Mutations in a nanobody designed against Bacteroides uniformis FtsE

The target is the cell division ATP-binding protein FtsE from Bacteroides uniformis.

Target sequence: QIIADTLCQGVLQPLFHRSLLSPGKLGIVFQDFQLLTDRTVYDNLEFVLRATGWKSKGEIKDKIEEVLNLVGMSNKGYKLPNELSGGEQQRIVIARAVLNSPEIILADEPTGNLDSETGHAIAELLHGISEAGALVVMTTHNLQLLREFPGKVYRCADHLMTDVTAEYAPAITND

Starting nanobody, numbered sequentially along the chain: EVQLVESGGGVVQPGGSLRLSCVASRILSPYSSMAWYRQTPGNQRDWLATIYGKGTARYADSVKGRFTVSRDNAKNTVYLQMNSLRPEDTALYYCRDNLDEYWGQGTLVTVSS

Predicted starting complex, target first:
């Protein structure tokens, strides 16, 4: 797992933009969710599957049910995004990102709009996805997350990325 | 809806050992992590350990080397092996799926002479 601070956004944003154009295995998680608010959770996920070449109604339904279960949102496909909490919306965004079993997930400040407890749950879910085999790259300025979740840590300054993983190794008692 | 049931608590002497169990009512997501927490009255719950679907584990510094978390996927069960117990380990112990927003009743561990 790779974690970069917020200053890396200039480096990573071109990859975020290209995810819809790539036939590859790239998933994207946005801070502001970017869900289609005029349709249900199910329709948001179906739109992506159809846009990426899925045609069978049965296969689409099965995949949506699978990914909703993976993110703890089973049986919530009927809801509109505005009926969900911010944490629930971010779980749907993550479900969208994993629909096509990506090799890489890019997450731009995935906890930035969430309270501390909810944000921690989202970071834990992203880490669980990394443990399951996808490469998760996230930006954050929440230093607590950098210390709690193992991974490579890069700091971006002056358009350079510096490996600062050792600065965030788990500490016994420091605040 | 996931139901998690903790068990295995009891009274034990300082230096002793206990093994706690956490049984899930459904098959856990491979993306989920399972965690153990403990709580004394009047205090916040303290994170102790987390185990991921492939068996990687993380520990709080306060229990590292003494506690071991493990997972038996065939039984939908997570265990916390607690060794070298101390009086300050006395607490109500909870298991939690990171996707679950609710806490169960927990299992009580008392370490006393």
């Amino acid at each position: 797992q790779i974690i970069a601070d917020t200053l890396c956004q200039g480096v990573l944003q071109p990859l975020f933009h290209r995810s819809l154009l790539s036939p590859g295995k790239l998933g994207i998680v946005f801070q502001d969710f970017q869900l289609l608010t005029d349709r249900t959770v199910y329709d948001n996920l179906e739109f992506v599957l159809r846009a990426t070449g899925w045609k069978s109604k049965g296969e689409i339904k099965d995949k949506i049910e699978e990914v909703l279960n993976l993110v703890g949102m089973s049986n919530k496909g009927y809801k509109l995004p505005n009926e969900l909490s911010g944490g629930e919306q971010q779980r749907i965004v993550i479900a969208r990102a994993v629909l096509n079993s990506p090799e890489i997930i890019l997450a731009d400040e995935p906890t930035g709009n969430l309270d501390s407890e909810t944000g921690h749950a989202i970071a834990e879910l992203l880490h669980g996805i990394s443990e399951a085999g996808a490469l998760v790259v996230m930006t954050t300025h929440n230093l607590q997350l950098l210390r709690e979740f193992p991974g490579k840590v890069y700091r971006c300054a002056d358009h350079l990325m510096t490996d600062v993983t050792a600065e965030y190794a788990p500490a016994i008692t420091n605040d | 809806e996931v139901q998690l049931v903790e068990s295995g608590g009891g009274v034990v002497q300082p230096g002793g050992s206990l093994r706690l169990s956490c049984v899930a009512s459904r098959i856990l997501s491979p993306y989920s992590s399972m965690a153990w927490y403990r709580q004394t009255p009047g205090n916040q719950r303290d994170w102790l350990a987390t185990i991921y679907g492939k068996g990687t584990a993380r520990y709080a510094d306060s229990v590292k080397g003494r506690f071991t978390v493990s997972r038996d996927n065939a039984k939908n069960t997570v265990y916390l092996q607690m060794n070298s117990l101390r009086p300050e380990d006395t607490a109500l112990y909870y298991c939690r799926d990171n996707l679950d927003e609710y806490w169960g009743q927990g299992t009580l561990v008392t370490v006393s002479s």

All structures and effects described here are computed predictions, which real binding may not follow.

Round 1 tests P30F+Y52H. In the nanobody's CDR1, P30 rests on target L70, while Y52 in CDR2 hydrogen-bonds to target E124 and lies along the helix bearing E124, H127, G128 and E131. Predicted affinity falls sharply. The model finds no reliable placement, so new contacts cannot be read, but histidine may be too short to replace tyrosine.

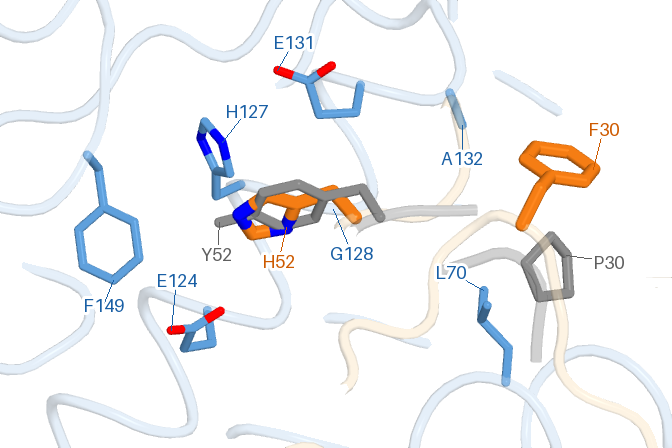
P30F+Y52H, with old side chains in gray, new ones in orange and target residues, including L70, E124 and H127, in blue. Dashes in these pictures mark polar contacts in a single prediction; the text goes by what most predictions agree on, which may be fewer bonds.

Round 2 applies Y52H+R58S to the starting design. Besides the tyrosine, this replaces a CDR2 arginine that forms a salt bridge with target E124, bonds to the E148 backbone and leans on F149 and P150. The variant ranks far worse, and its position is uncertain. Removing two partners of E124 together is a plausible cause.

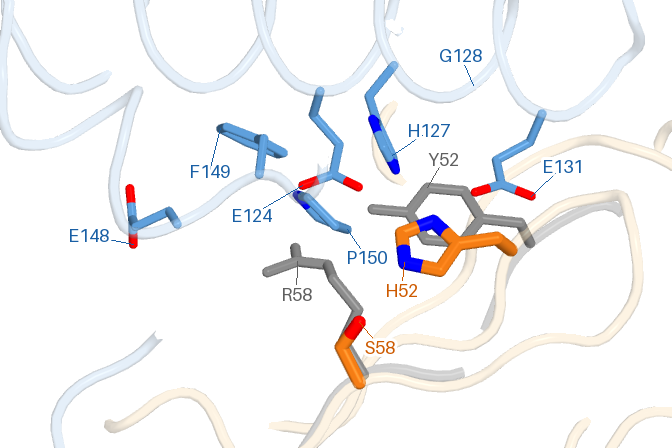
Y52H+R58S overlaid on the earlier pose, near target E124, H127, F149 and P150.

Round 3, P30G+Y52D, again changes the residues facing target L70 and the E124 helix. Predicted binding is greatly reduced, with no dependable complex. Aspartate would bring negative charge near target E124 and E131, and glycine may loosen CDR1.

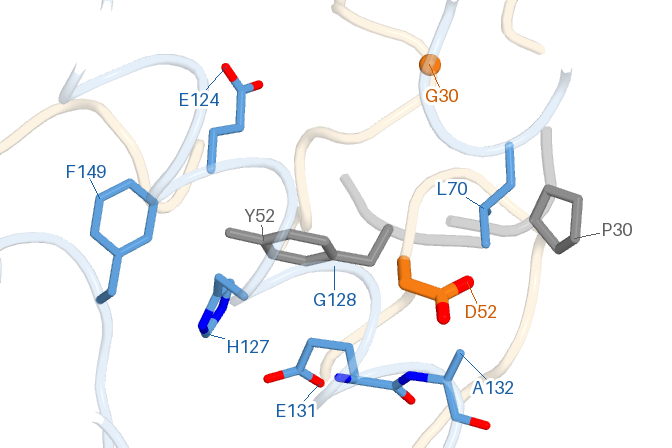
P30G+Y52D beside target L70, E124 and E131.

Round 4 introduces T56V+L99H. T56 in CDR2 hydrogen-bonds to target E131, and L99 in CDR3 nestles against target V71, G72 and L125 while its backbone bonds to R91. By the model, this variant is much less likely to bind. Its geometry is unresolved, but valine lacks threonine's hydroxyl, and polar histidine probably suits the greasy patch poorly.

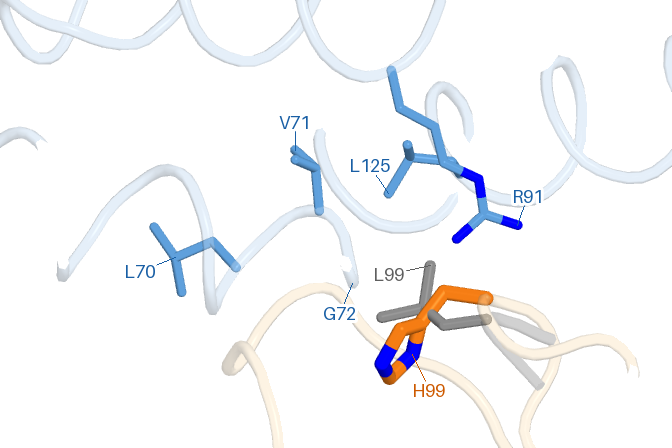
L99H overlaid on the earlier pose, among target V71, G72, R91 and L125.

Round 5 tests K54R+D100N. K54 in CDR2 rests against target A132, and D100 in CDR3 has no lasting contact. Predicted affinity rises sharply, making this the current lead. R54 keeps the A132 contact and adds a hydrogen bond to its backbone, while N100 grazes target G72. Elsewhere, nanobody Y31 gains contact with target L125, and nanobody E101 forms a salt bridge with target R91. Arginine may anchor CDR2, and removing the neighboring negative charge may help E101 pair, but the mutations' shares cannot be separated.

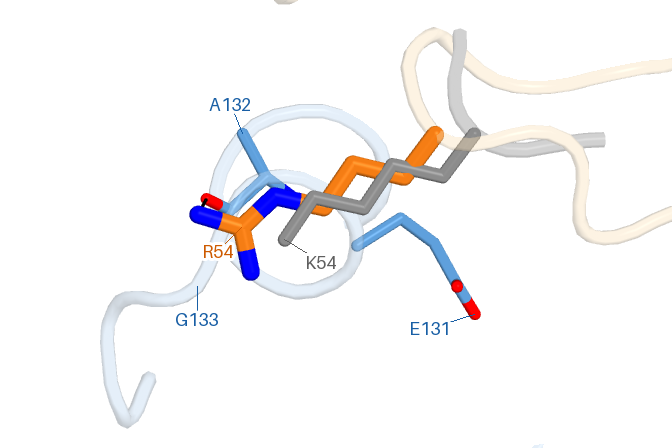
K54R beside target E131, A132 and G133.

Round 6 adds Y31R+A57K to the new lead. Y31 in CDR1 sits among target L70, V98, L125, I129 and A132, whereas A57 in CDR2 makes no consistent contact. The result ranks far worse and cannot be placed with confidence. The likeliest explanation is that a charge replaces an aromatic ring in a hydrophobic pocket.

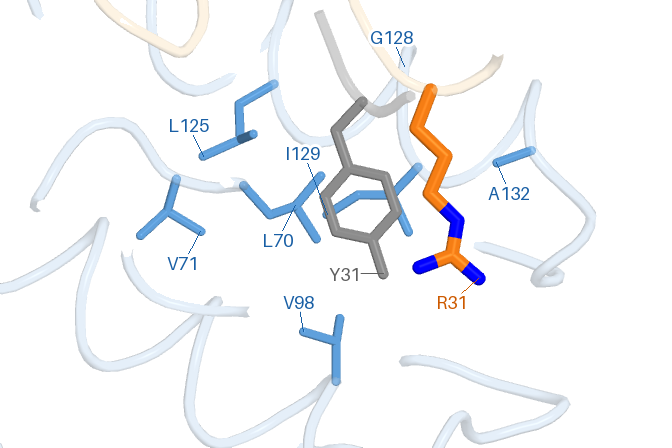
Y31R among target L70, V98, L125 and I129.

In round 7, R58G+L99R replaces the arginine touching target E124 and P150 and the leucine covering target V71, G72 and L125. Predicted binding is strongly reduced, and no clear arrangement emerges. Glycine cannot keep the salt bridge, and the new arginine would meet nonpolar surface near the target's positive R91. Either could be responsible.

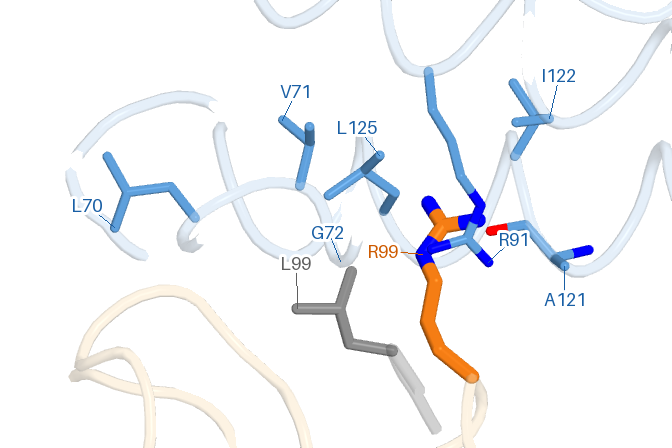
L99R overlaid on the earlier pose, near target V71, R91 and L125.

Round 8 tests S33N+E101A. S33 in CDR1 hydrogen-bonds to target E124, and E101 in CDR3 pairs with target R91. The model rates binding as far less likely and settles on no orientation. Alanine cannot form the ion pair, and asparagine may crowd a site that fits serine.

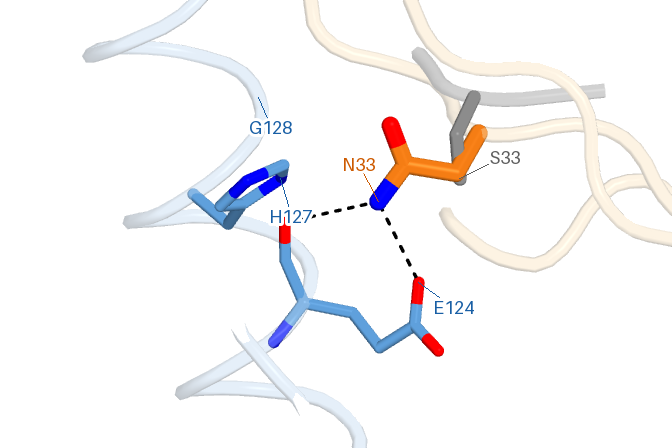
S33N beside target E124, H127 and G128.

Round 9, S33K+Y59R, changes the same serine along with Y59, a CDR2 residue without a stable target contact. Predicted affinity drops steeply, leaving the interface undefined. Although lysine could in principle pair with target E124, there may be too little room for it, and Y59R may also contribute.

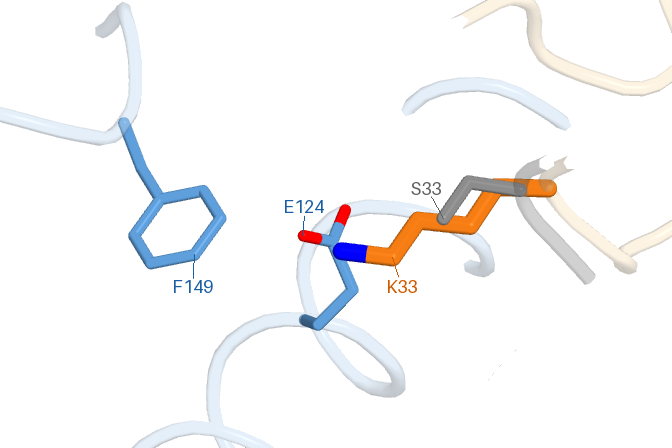
S33K overlaid on the earlier pose, near target E124 and F149.

Round 10 introduces P30T+G53N. P30 lies against target L70, and G53 in CDR2 has no persistent contact. Predicted binding is improved, and both mutations join the current lead. T30 only brushes target L70, G128 and A132, and N53 still lacks a steady partner. The contacts do not explain the gain, which might reflect a change in loop shape.

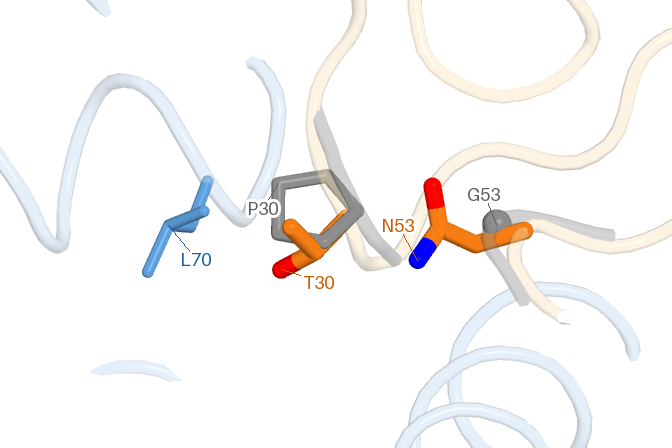
P30T+G53N shown with target L70.

In round 11, S33R+E101F replaces the serine bonded to target E124 and the glutamate paired with target R91. The variant ranks far below the current lead, without a trustworthy pose. Crowding at position 33 and loss of the salt bridge are again reasonable suspects.

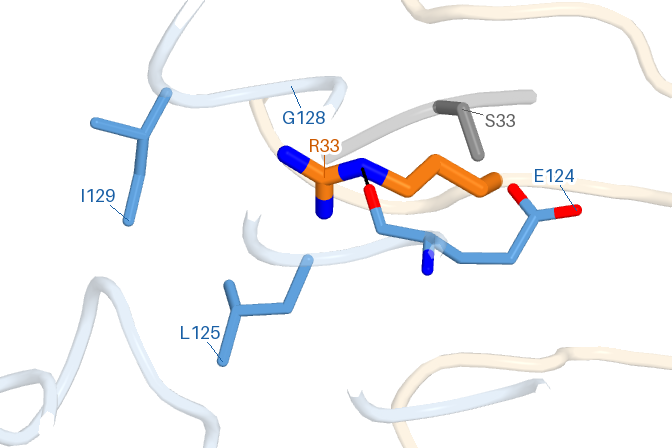
S33R beside target E124, L125, G128 and I129.

Round 12 tests Y52W+E101L, altering the tyrosine on the target's E124 helix and the partner of target R91. Predicted affinity falls a long way, although here the contacts can be read. W52 still touches target H127 and E131 but loses G128 and E124, hydrogen bond included. L101 makes no stable contact, and nanobody Y31 picks up target V71. The losses suggest that nonpolar bulk cannot replace the tyrosine hydroxyl, the glutamate charge, or both.

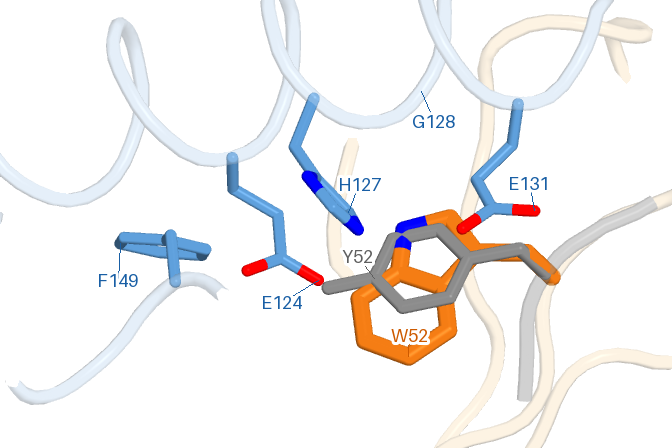
Y52W against target E124, H127, G128 and E131.

Round 13 applies T50M+L99A. T50 in CDR2 lightly contacts target E124, and L99 covers the target patch around V71 and L125. By the model, binding becomes much less likely, and the complex is poorly defined. Alanine probably leaves the patch underfilled, while methionine may intrude near E124.

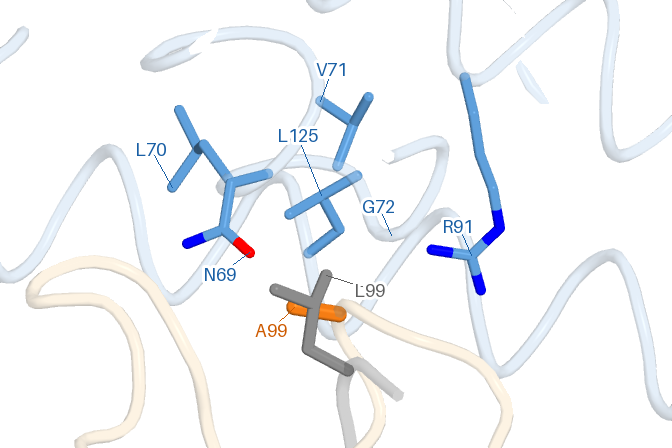
L99A near target V71, G72, R91 and L125.

Round 14 tests S29L+N100Q. S29 in CDR1 touches target L70 and hydrogen-bonds to its backbone, and N100 just reaches target G72. Predicted binding is greatly reduced, with no reliable contacts to inspect. Loss of the serine hydroxyl is the simplest reading, though the longer glutamine could also disturb CDR3.

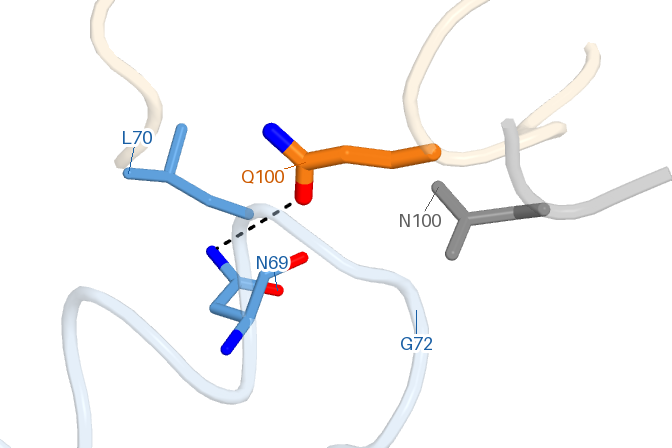
N100Q near target N69, L70 and G72.

Round 15 introduces R58T+N98Y. R58 pairs with target E124 and lies on F149 and P150, while N98 in CDR3 skims the same glutamate. The variant ranks much worse, and its docking is uncertain. Threonine has neither the reach nor the charge of arginine, and tyrosine may crowd the groups around E124.

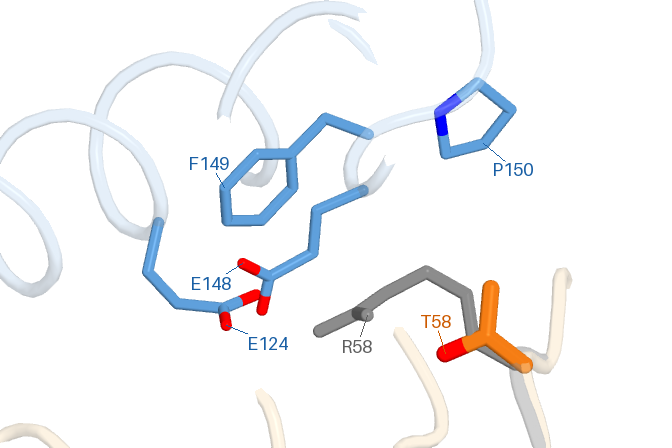
R58T overlaid on the earlier pose, near target E124, E148, F149 and P150.

In round 16, T56E+L99R replaces the threonine bonded to target E131 and the leucine against target V71, G72 and L125. Predicted affinity falls sharply, and the model offers no firm structure. Both mutations could bring like charges together, E56 with target E131 and R99 with target R91.

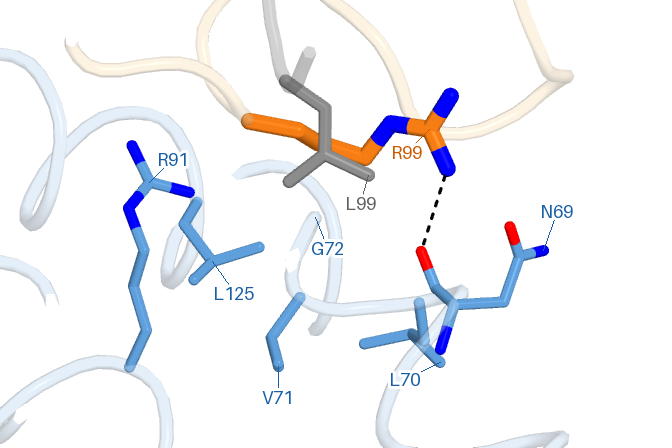
L99R among target V71, G72, R91 and L125.

The best design overall is the round 10 lead, P30T+G53N+K54R+D100N. It ranks far better than the starting nanobody, and its interface is predicted with confidence.

Final sequence: EVQLVESGGGVVQPGGSLRLSCVASRILSTYSSMAWYRQTPGNQRDWLATIYNRGTARYADSVKGRFTVSRDNAKNTVYLQMNSLRPEDTALYYCRDNLNEYWGQGTLVTVSS

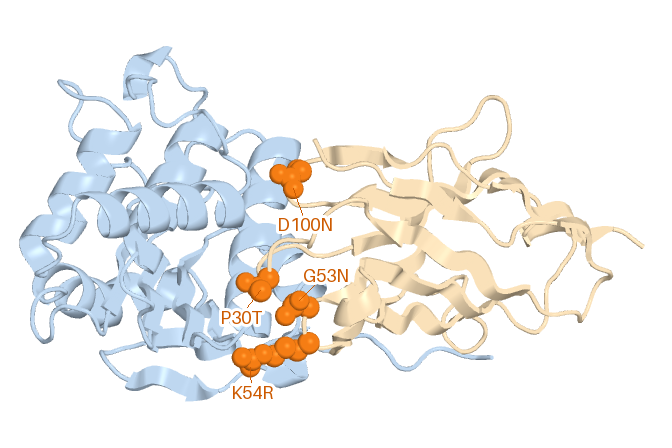
The final complex, with the target in pale blue, the nanobody in pale orange and side chains that differ from the start as orange spheres.

The predictions favor a binder that covers the target's hydrophobic helical surface and pairs with the charges beside it. Because every round changes two residues, preferences at single positions are inferences. The nonpolar contacts are best served by aromatic Y31 among target L70, V98, L125, I129 and A132, and by a full-sized aliphatic L99 against target V71, G72 and L125. Target E124 is the polar hub, engaged by a small hydroxyl side chain at nanobody position 33, tyrosine at 52 and arginine at 58. Around these, the model favors hydroxyls at 29 and 56 for the target's L70 backbone and E131, and glutamate at 101 for target R91. It also prefers arginine at 54, reaching the target's A132 backbone, together with neutral asparagine at 100.

The predicted gains come from positions with few or no contacts, namely 30, 53, 54 and 100, and leave the main contacts intact. The predictions argue against charged residues at 31, charged, polar or small residues at 99, larger side chains at 33, acids facing target E124 or E131, and substitutions that remove the Y52 hydrogen bond or either salt bridge.